The soluble, cytoplasmic ECH-like hydrogenase FeS protein CooX-like poses a problem of mixed chemistry. Its site combines exposed hydrophobic side chains, a cysteine-bearing loop and an arginine-rich helix, so a binder must cover greasy surface while satisfying polar groups nearby.

Target sequence: MNAYKGKITFNKELCVLCQTCAFVCPAGAINISCVEPHKSYDFIIWHNTCTVCGNCTYFCPTGAIALSNTLAEATPQNEKYTSITANMVEYGECQKCHEPMINVPQTMLQKGFKNVSEELVSLFNLCPKCRRDHTFAKRVL

Starting minibinder, 70 residues: QYLILPHPDFEKEPFEIMLILKEEELPEYFKFSSMREVLDFMRELKEAEHSYRRRKRVVRKYLRISLRNQ

Predicted structure:
Amino acid sequence: MNAYKGKITFNKELCVLCQTCAFVCPAGAINISCVEPHKSYDFIIWHNTCTVCGNCTYFCPTGAIALSNTLAEATPQNEKYTSITANMVEYGECQKCHEPMINVPQTMLQKGFKNVSEELVSLFNLCPKCRRDHTFAKRVL
Amino acid sequence: QYLILPHPDFEKEPFEIMLILKEEELPEYFKFSSMREVLDFMRELKEAEHSYRRRKRVVRKYLRISLRNQ
């Protein structure tokens, strides 16, 4: 065990914008804000505020936010405030209604669900409303 | 074990969750009234991660709660 507690990391290619991490962070170290309405958002981690409590990693459904313990990622104390993880994530477009939506990256699907059927994959190209409509149309049979 | 996809636009359909259990073909859809309900759901699923039967019980419980919100 080294003297550093480590820090949390963010992989935007796994993020589904559920926002639970920001809600459960007791230090308020995670901010998710709209850059332009329904076009992109910023995911920001303020590492000097983060206490490395682990609440966010516990609730993250995809592992997009995770704990790192490597010394290579440790930040000297005098640079902690400037150690900010910031990512702008662009929305995609629903294939049916063309409304903006969060993209579900193929890397996330392959990591979470090996051998996912093509029908299930097609749902992830649709916004939540169109996904529901598609699913319920199938249930009529 | 499962995938949770929330609604990206909270103003239109806040706290909507699509859940897919690894053992099942069809997704389930939930509409919750608060982030607290979402977190309670996620916590109970996590606590049941090693038992499909327990995850199904959690799903049934929260489907009833979701129907009351509609």

All structures and effects of sequence changes here are inferred from computation, not measured. Each mutant is made from the running best, initially this minibinder, and compared with it.

Mutant 1, p.Met18Leu + p.Met35Leu, is a poorer predicted binder. In the parent, binder Met18 lies against target Phe124 and Arg131, and binder Met35 against target Gln19, Thr20 and Phe23. Branched leucine may fit less readily than flexible methionine, but the mutant cannot be placed reliably, and either swap could be responsible.

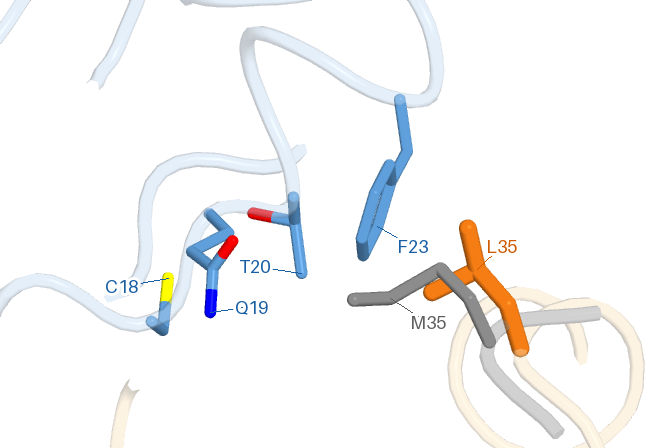
The p.Met35Leu swap, old side chain gray and new orange, with target Cys18, Gln19, Thr20 and Phe23 in blue. In every panel, a dashed line is a polar contact in that particular model; only those that persist from model to model count as bonds in the text.

Mutant 2, p.Pro27Tyr + p.Leu39Phe, is expected to reduce affinity. Binder loop residue Pro27 normally touches target Leu123 and Thr135, while helical Leu39 nestles among target Thr20, Phe23, Val24 and Phe59. Larger rings might crowd either spot, though no trustworthy arrangement emerges to show it.

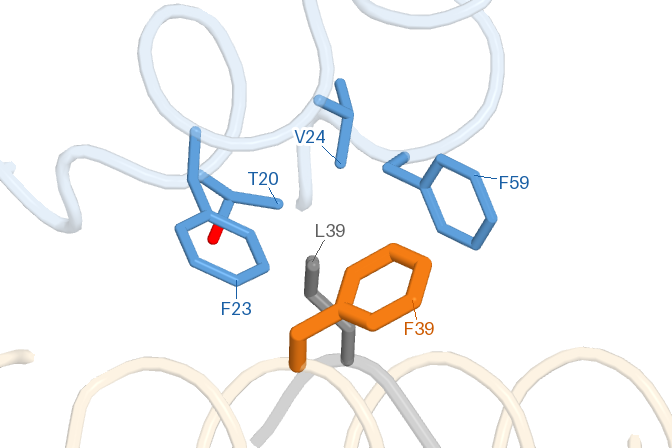
The p.Leu39Phe swap beside target Thr20, Phe23, Val24 and Phe59.

Mutant 3, p.Glu13Ala + p.Leu26Glu, leaves computed binding about level. Binder position 13 has no stable target contact either way. Glu26 turns leucine's glancing contact with target Arg139 into a salt bridge, while binder Leu39 loses target Phe23. The cost of stripping water from the charges may offset their attraction. Neither swap is kept.

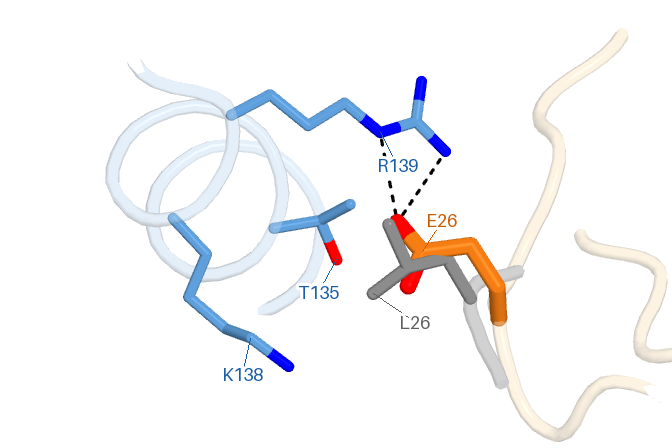
The p.Leu26Glu swap near target Thr135, Lys138 and Arg139.

Mutant 4, p.Phe10Leu + p.Leu39Gly, is expected to hurt. It removes the binder ring resting on target Gln19 and the side chain covering the patch around target Phe59. Glycine also tends to loosen helices, a plausible cause, but the swaps are not separated and the new binding geometry is uncertain.

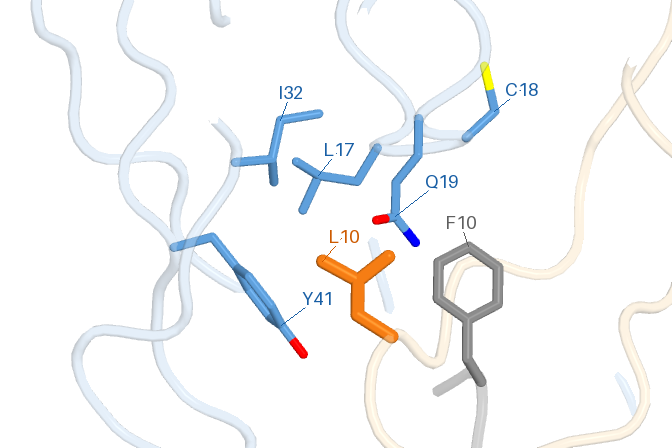
The p.Phe10Leu swap with target Leu17, Cys18, Gln19, Ile32 and Tyr41.

Mutant 5, p.Leu3Ser + p.Phe10Tyr, makes little predicted difference and is set aside. On the binder's first strand, Leu3 touches target Met108, Phe113 and Phe124, whereas small, polar serine reaches only Phe113. Binder Tyr10 keeps a ring on target Gln19. The contacts do not explain why the lost packing costs so little.

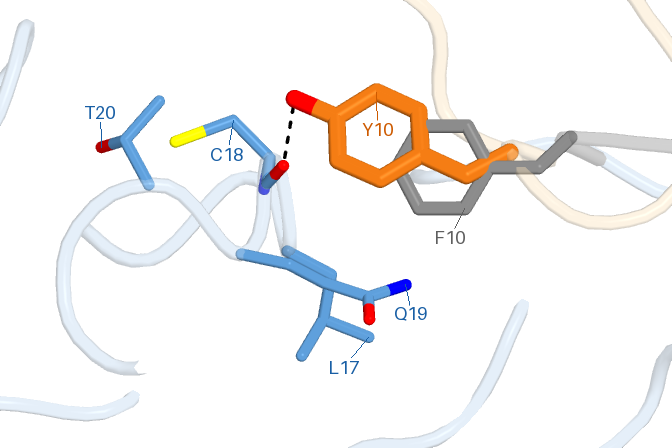
The p.Phe10Tyr swap beside target Leu17, Cys18, Gln19 and Thr20.

Mutant 6, p.Glu23Pro, is expected to enhance affinity. The binder's loop glutamate has no lasting partner, but proline rests on target Phe113. The binder also shifts: Leu3, Pro6 and His7 gain target Leu109, Pro61 and Cys18 respectively, while some other contacts lapse. A stiffer, less polar loop may suit the aromatic surface, though the repositioning could matter too. This becomes the running best.

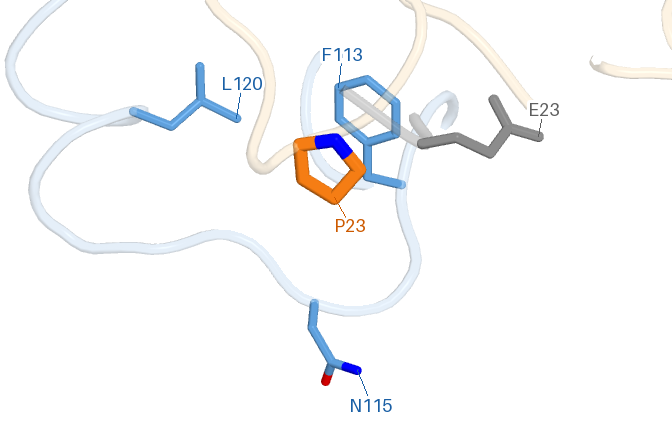
The p.Glu23Pro swap, old binder overlaid on the new pose, with target Phe113, Asn115 and Leu120.

With mutant 7, p.Tyr29Leu, computed binding goes down sharply. Tyr29, on the binder's third strand, lies along target Arg132, Thr135 and Phe136 and hydrogen-bonds to Thr135 and the Arg131 backbone. Leucine still touches Arg132 and Thr135 but loses Phe136 and the hydrogen bonds, suggesting that hydrophobicity alone is insufficient here.

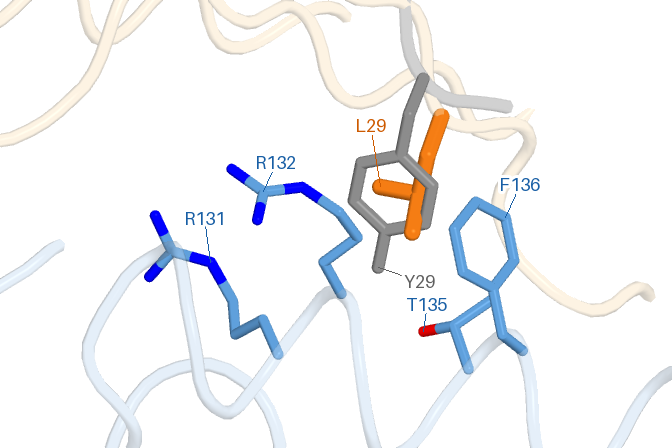
The p.Tyr29Leu swap against target Arg131, Arg132, Thr135 and Phe136.

Mutant 8, p.Pro8Asp + p.Met35Phe, is a far poorer predicted binder. Binder Asp8 keeps target Pro128 and adds Ile102; binder Phe35 keeps target Phe23 and adds Thr20. Elsewhere, binder Glu11 loses its hydrogen bond to target His38. A charge against nonpolar surface or a bulky ring on the helix could each be costly.

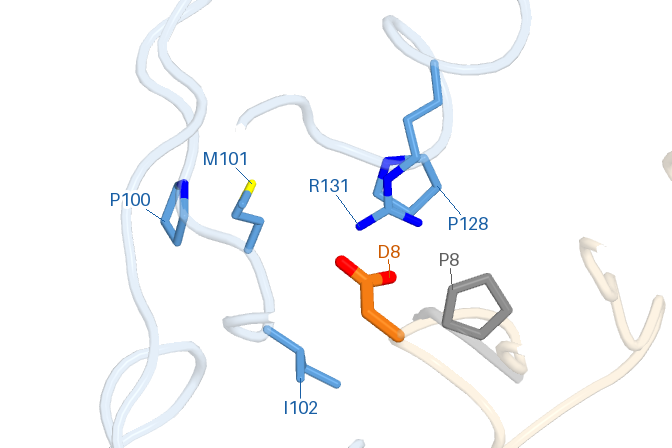
The p.Pro8Asp swap near target Pro100, Met101, Ile102, Pro128 and Arg131.

Mutant 9, p.Tyr29His, is predicted to be roughly neutral and is not retained. Histidine gives up the bond to the target Arg131 backbone but keeps the one to Thr135, and packs along the same helix. Set against leucine, this suggests that a flat ring able to hydrogen-bond is the useful feature.

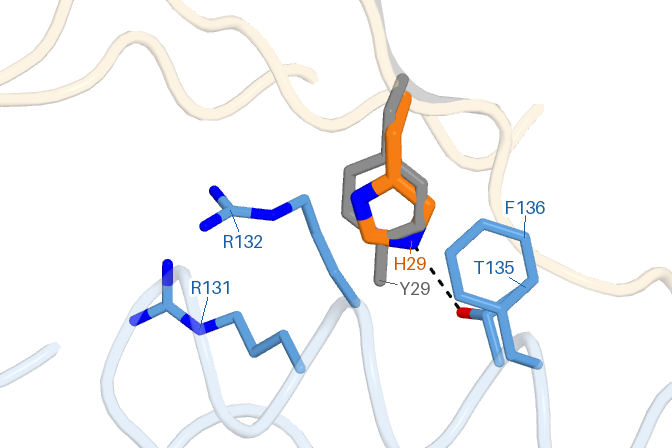
The p.Tyr29His swap against target Arg131, Arg132, Thr135 and Phe136.

For mutant 10, p.Phe10Ser, computed binding hardly moves. Serine abandons the contact with target Gln19, while binder Met35 and Leu39 pick up target Thr20. The ring in this binder loop therefore seems dispensable. The running best is unchanged.

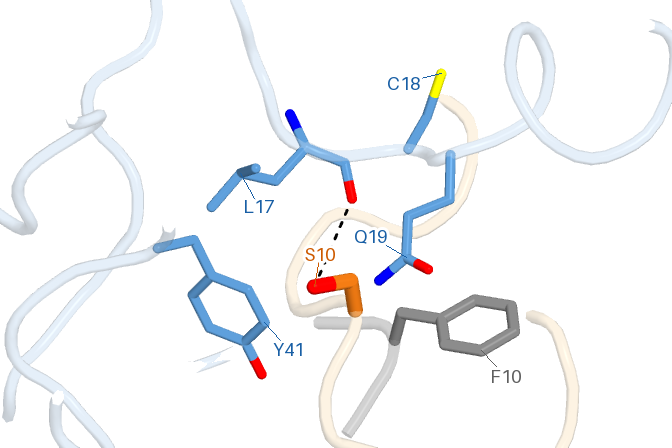
The p.Phe10Ser swap with target Leu17, Cys18, Gln19 and Tyr41.

Mutant 11, p.Leu3Val + p.Val38Arg, is expected to help. Binder Val3 preserves leucine's contacts with target Met108, Leu109, Phe113 and Phe124. On the binder helix, where Val38 has no consistent partner, the long arginine reaches the target Cys18 backbone and donates a hydrogen bond. That is an attractive explanation, although neither swap is tested alone. Both are carried forward.

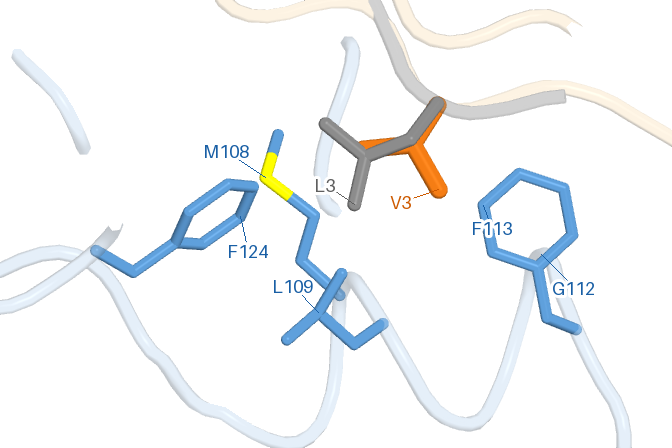
The p.Leu3Val swap among target Met108, Leu109, Gly112, Phe113 and Phe124.

Mutant 12, p.Leu5Ser + p.Leu39Ile, is expected to reduce affinity greatly. Binder position 5 trades packing against target Val16, Val104 and Met108 for a hydrogen bond to Arg131. Binder Ile39 retains leucine's partners and adds target Thr20, but binder Lys46 loses its bond to the target Tyr58 backbone. Uncovering the greasy patch seems the likelier cause, though isoleucine may contribute.

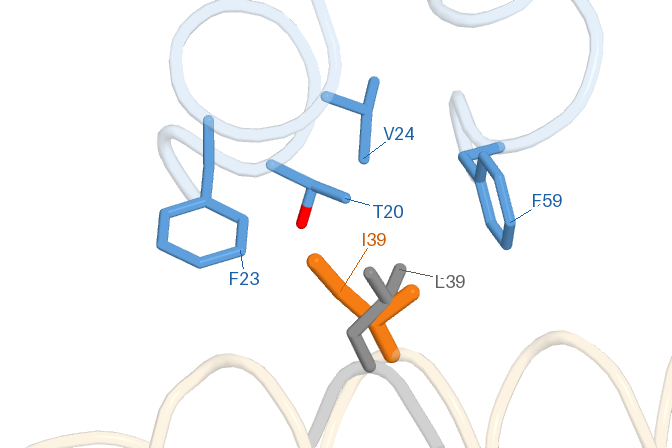
The p.Leu39Ile swap beside target Thr20, Phe23, Val24 and Phe59.

Mutant 13, p.Ile4Trp, is expected to hurt badly. Binder Ile4 only grazes target Pro61 and Met108. Tryptophan settles on target Cys18 and Pro61, and binder Pro6 loses its own contact with Pro61. The large ring may be displacing a better-fitting neighbour on its strand.

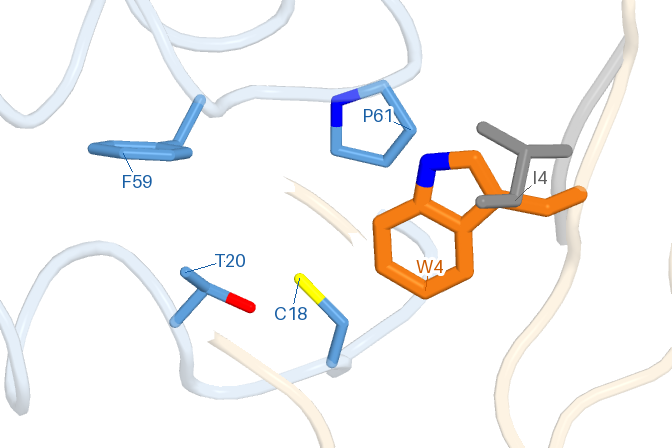
The p.Ile4Trp swap near target Cys18, Thr20, Phe59 and Pro61.

In mutant 14, p.Pro6Arg, computed binding goes down steeply. Binder Pro6 sits against target Cys18 and Pro61; arginine keeps Cys18 and bonds to the Leu17 backbone, but leaves Pro61. Binder Val3 and Leu5 also lose target Phe113 and Val16 respectively, hinting that compact proline helps seat the whole strand.

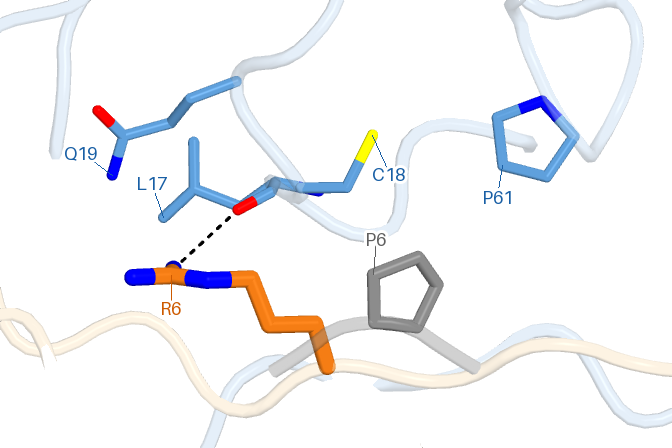
The p.Pro6Arg swap with target Leu17, Cys18, Gln19 and Pro61.

Mutant 15, p.Pro6Lys + p.Asp9Thr, is a much poorer predicted binder. Lysine leaves proline's site for target Val104 and Arg131, bringing positive charges together. Binder Thr9 touches target Met101 in place of aspartate's hydrogen bond to Gln19. This again fits a seating role for proline, although the second swap may share the blame.

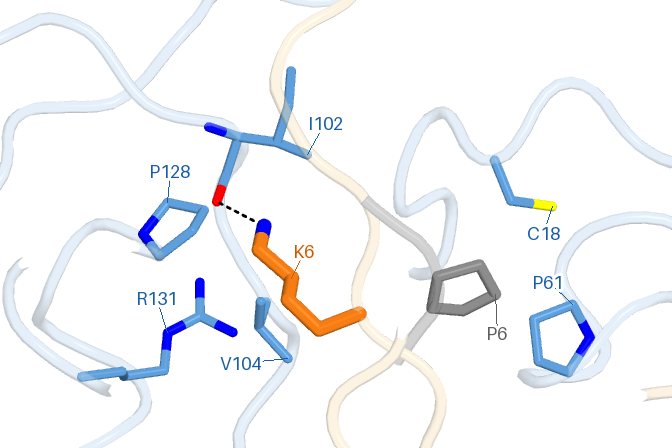
The p.Pro6Lys swap with target Cys18, Pro61, Val104 and Arg131.

With mutant 16, p.Pro8Val + p.Pro14Lys, computed binding goes up. Binder position 8 moves from target Leu17 and Ile102 to Cys18 and Gln19, while position 14 has no regular target contact before or after. Binder Arg38 now also lies against target Cys18 and hydrogen-bonds to Thr20. Replacing either proline may let the strands settle differently. Both swaps are kept.

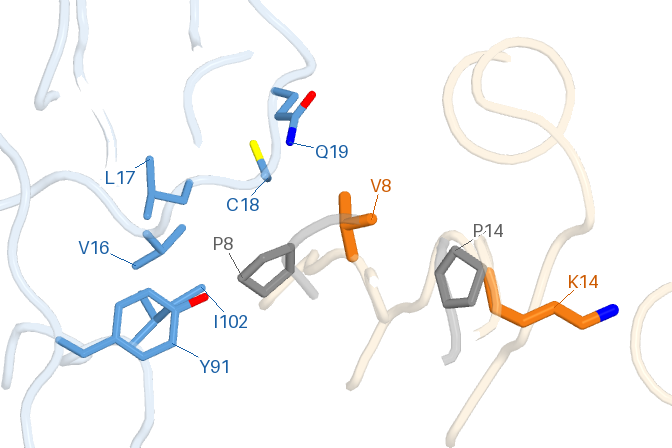
The p.Pro8Val + p.Pro14Lys swaps with target Val16, Leu17, Cys18, Gln19, Tyr91 and Ile102.

The overall best is mutant 16, carrying p.Leu3Val + p.Pro8Val + p.Pro14Lys + p.Glu23Pro + p.Val38Arg. It is a far better predicted binder than the start, with a confidently modelled interface.

Final sequence: QYVILPHVDFEKEKFEIMLILKPEELPEYFKFSSMRERLDFMRELKEAEHSYRRRKRVVRKYLRISLRNQ

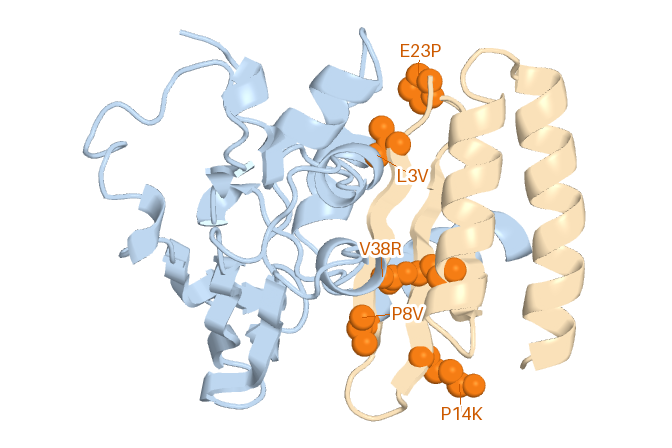
The final complex, target pale blue and binder pale orange, with side chains that differ from the start as orange spheres.

The predictions favor nonpolar cover for the target surface around Val104, Met108, Phe113 and Phe124, supplied by binder Val3, Leu5, Met18, Ile20 and Pro23. At the target's Cys18 loop they favor compact proline at binder position 6 and, on evidence from paired swaps, valine at 8 and a long hydrogen-bond donor at 38. Beside target Thr135, binder position 29 does best with a hydrogen-bonding ring, tyrosine or histidine, while neighbouring Glu28 pairs with target Arg139. Binder Met35 and Leu39 cover target Phe23 and are worth retaining, although their replacements all come with a second swap.

Binder position 10 appears tolerant, and an extra salt bridge from 26 brings no evident gain. The predictions disfavor tryptophan at 4, long cations at 6 and leucine at 29, and less certainly serine at 5 or aspartate at 8. A new contact is not expected to pay when it disturbs the packing already in place.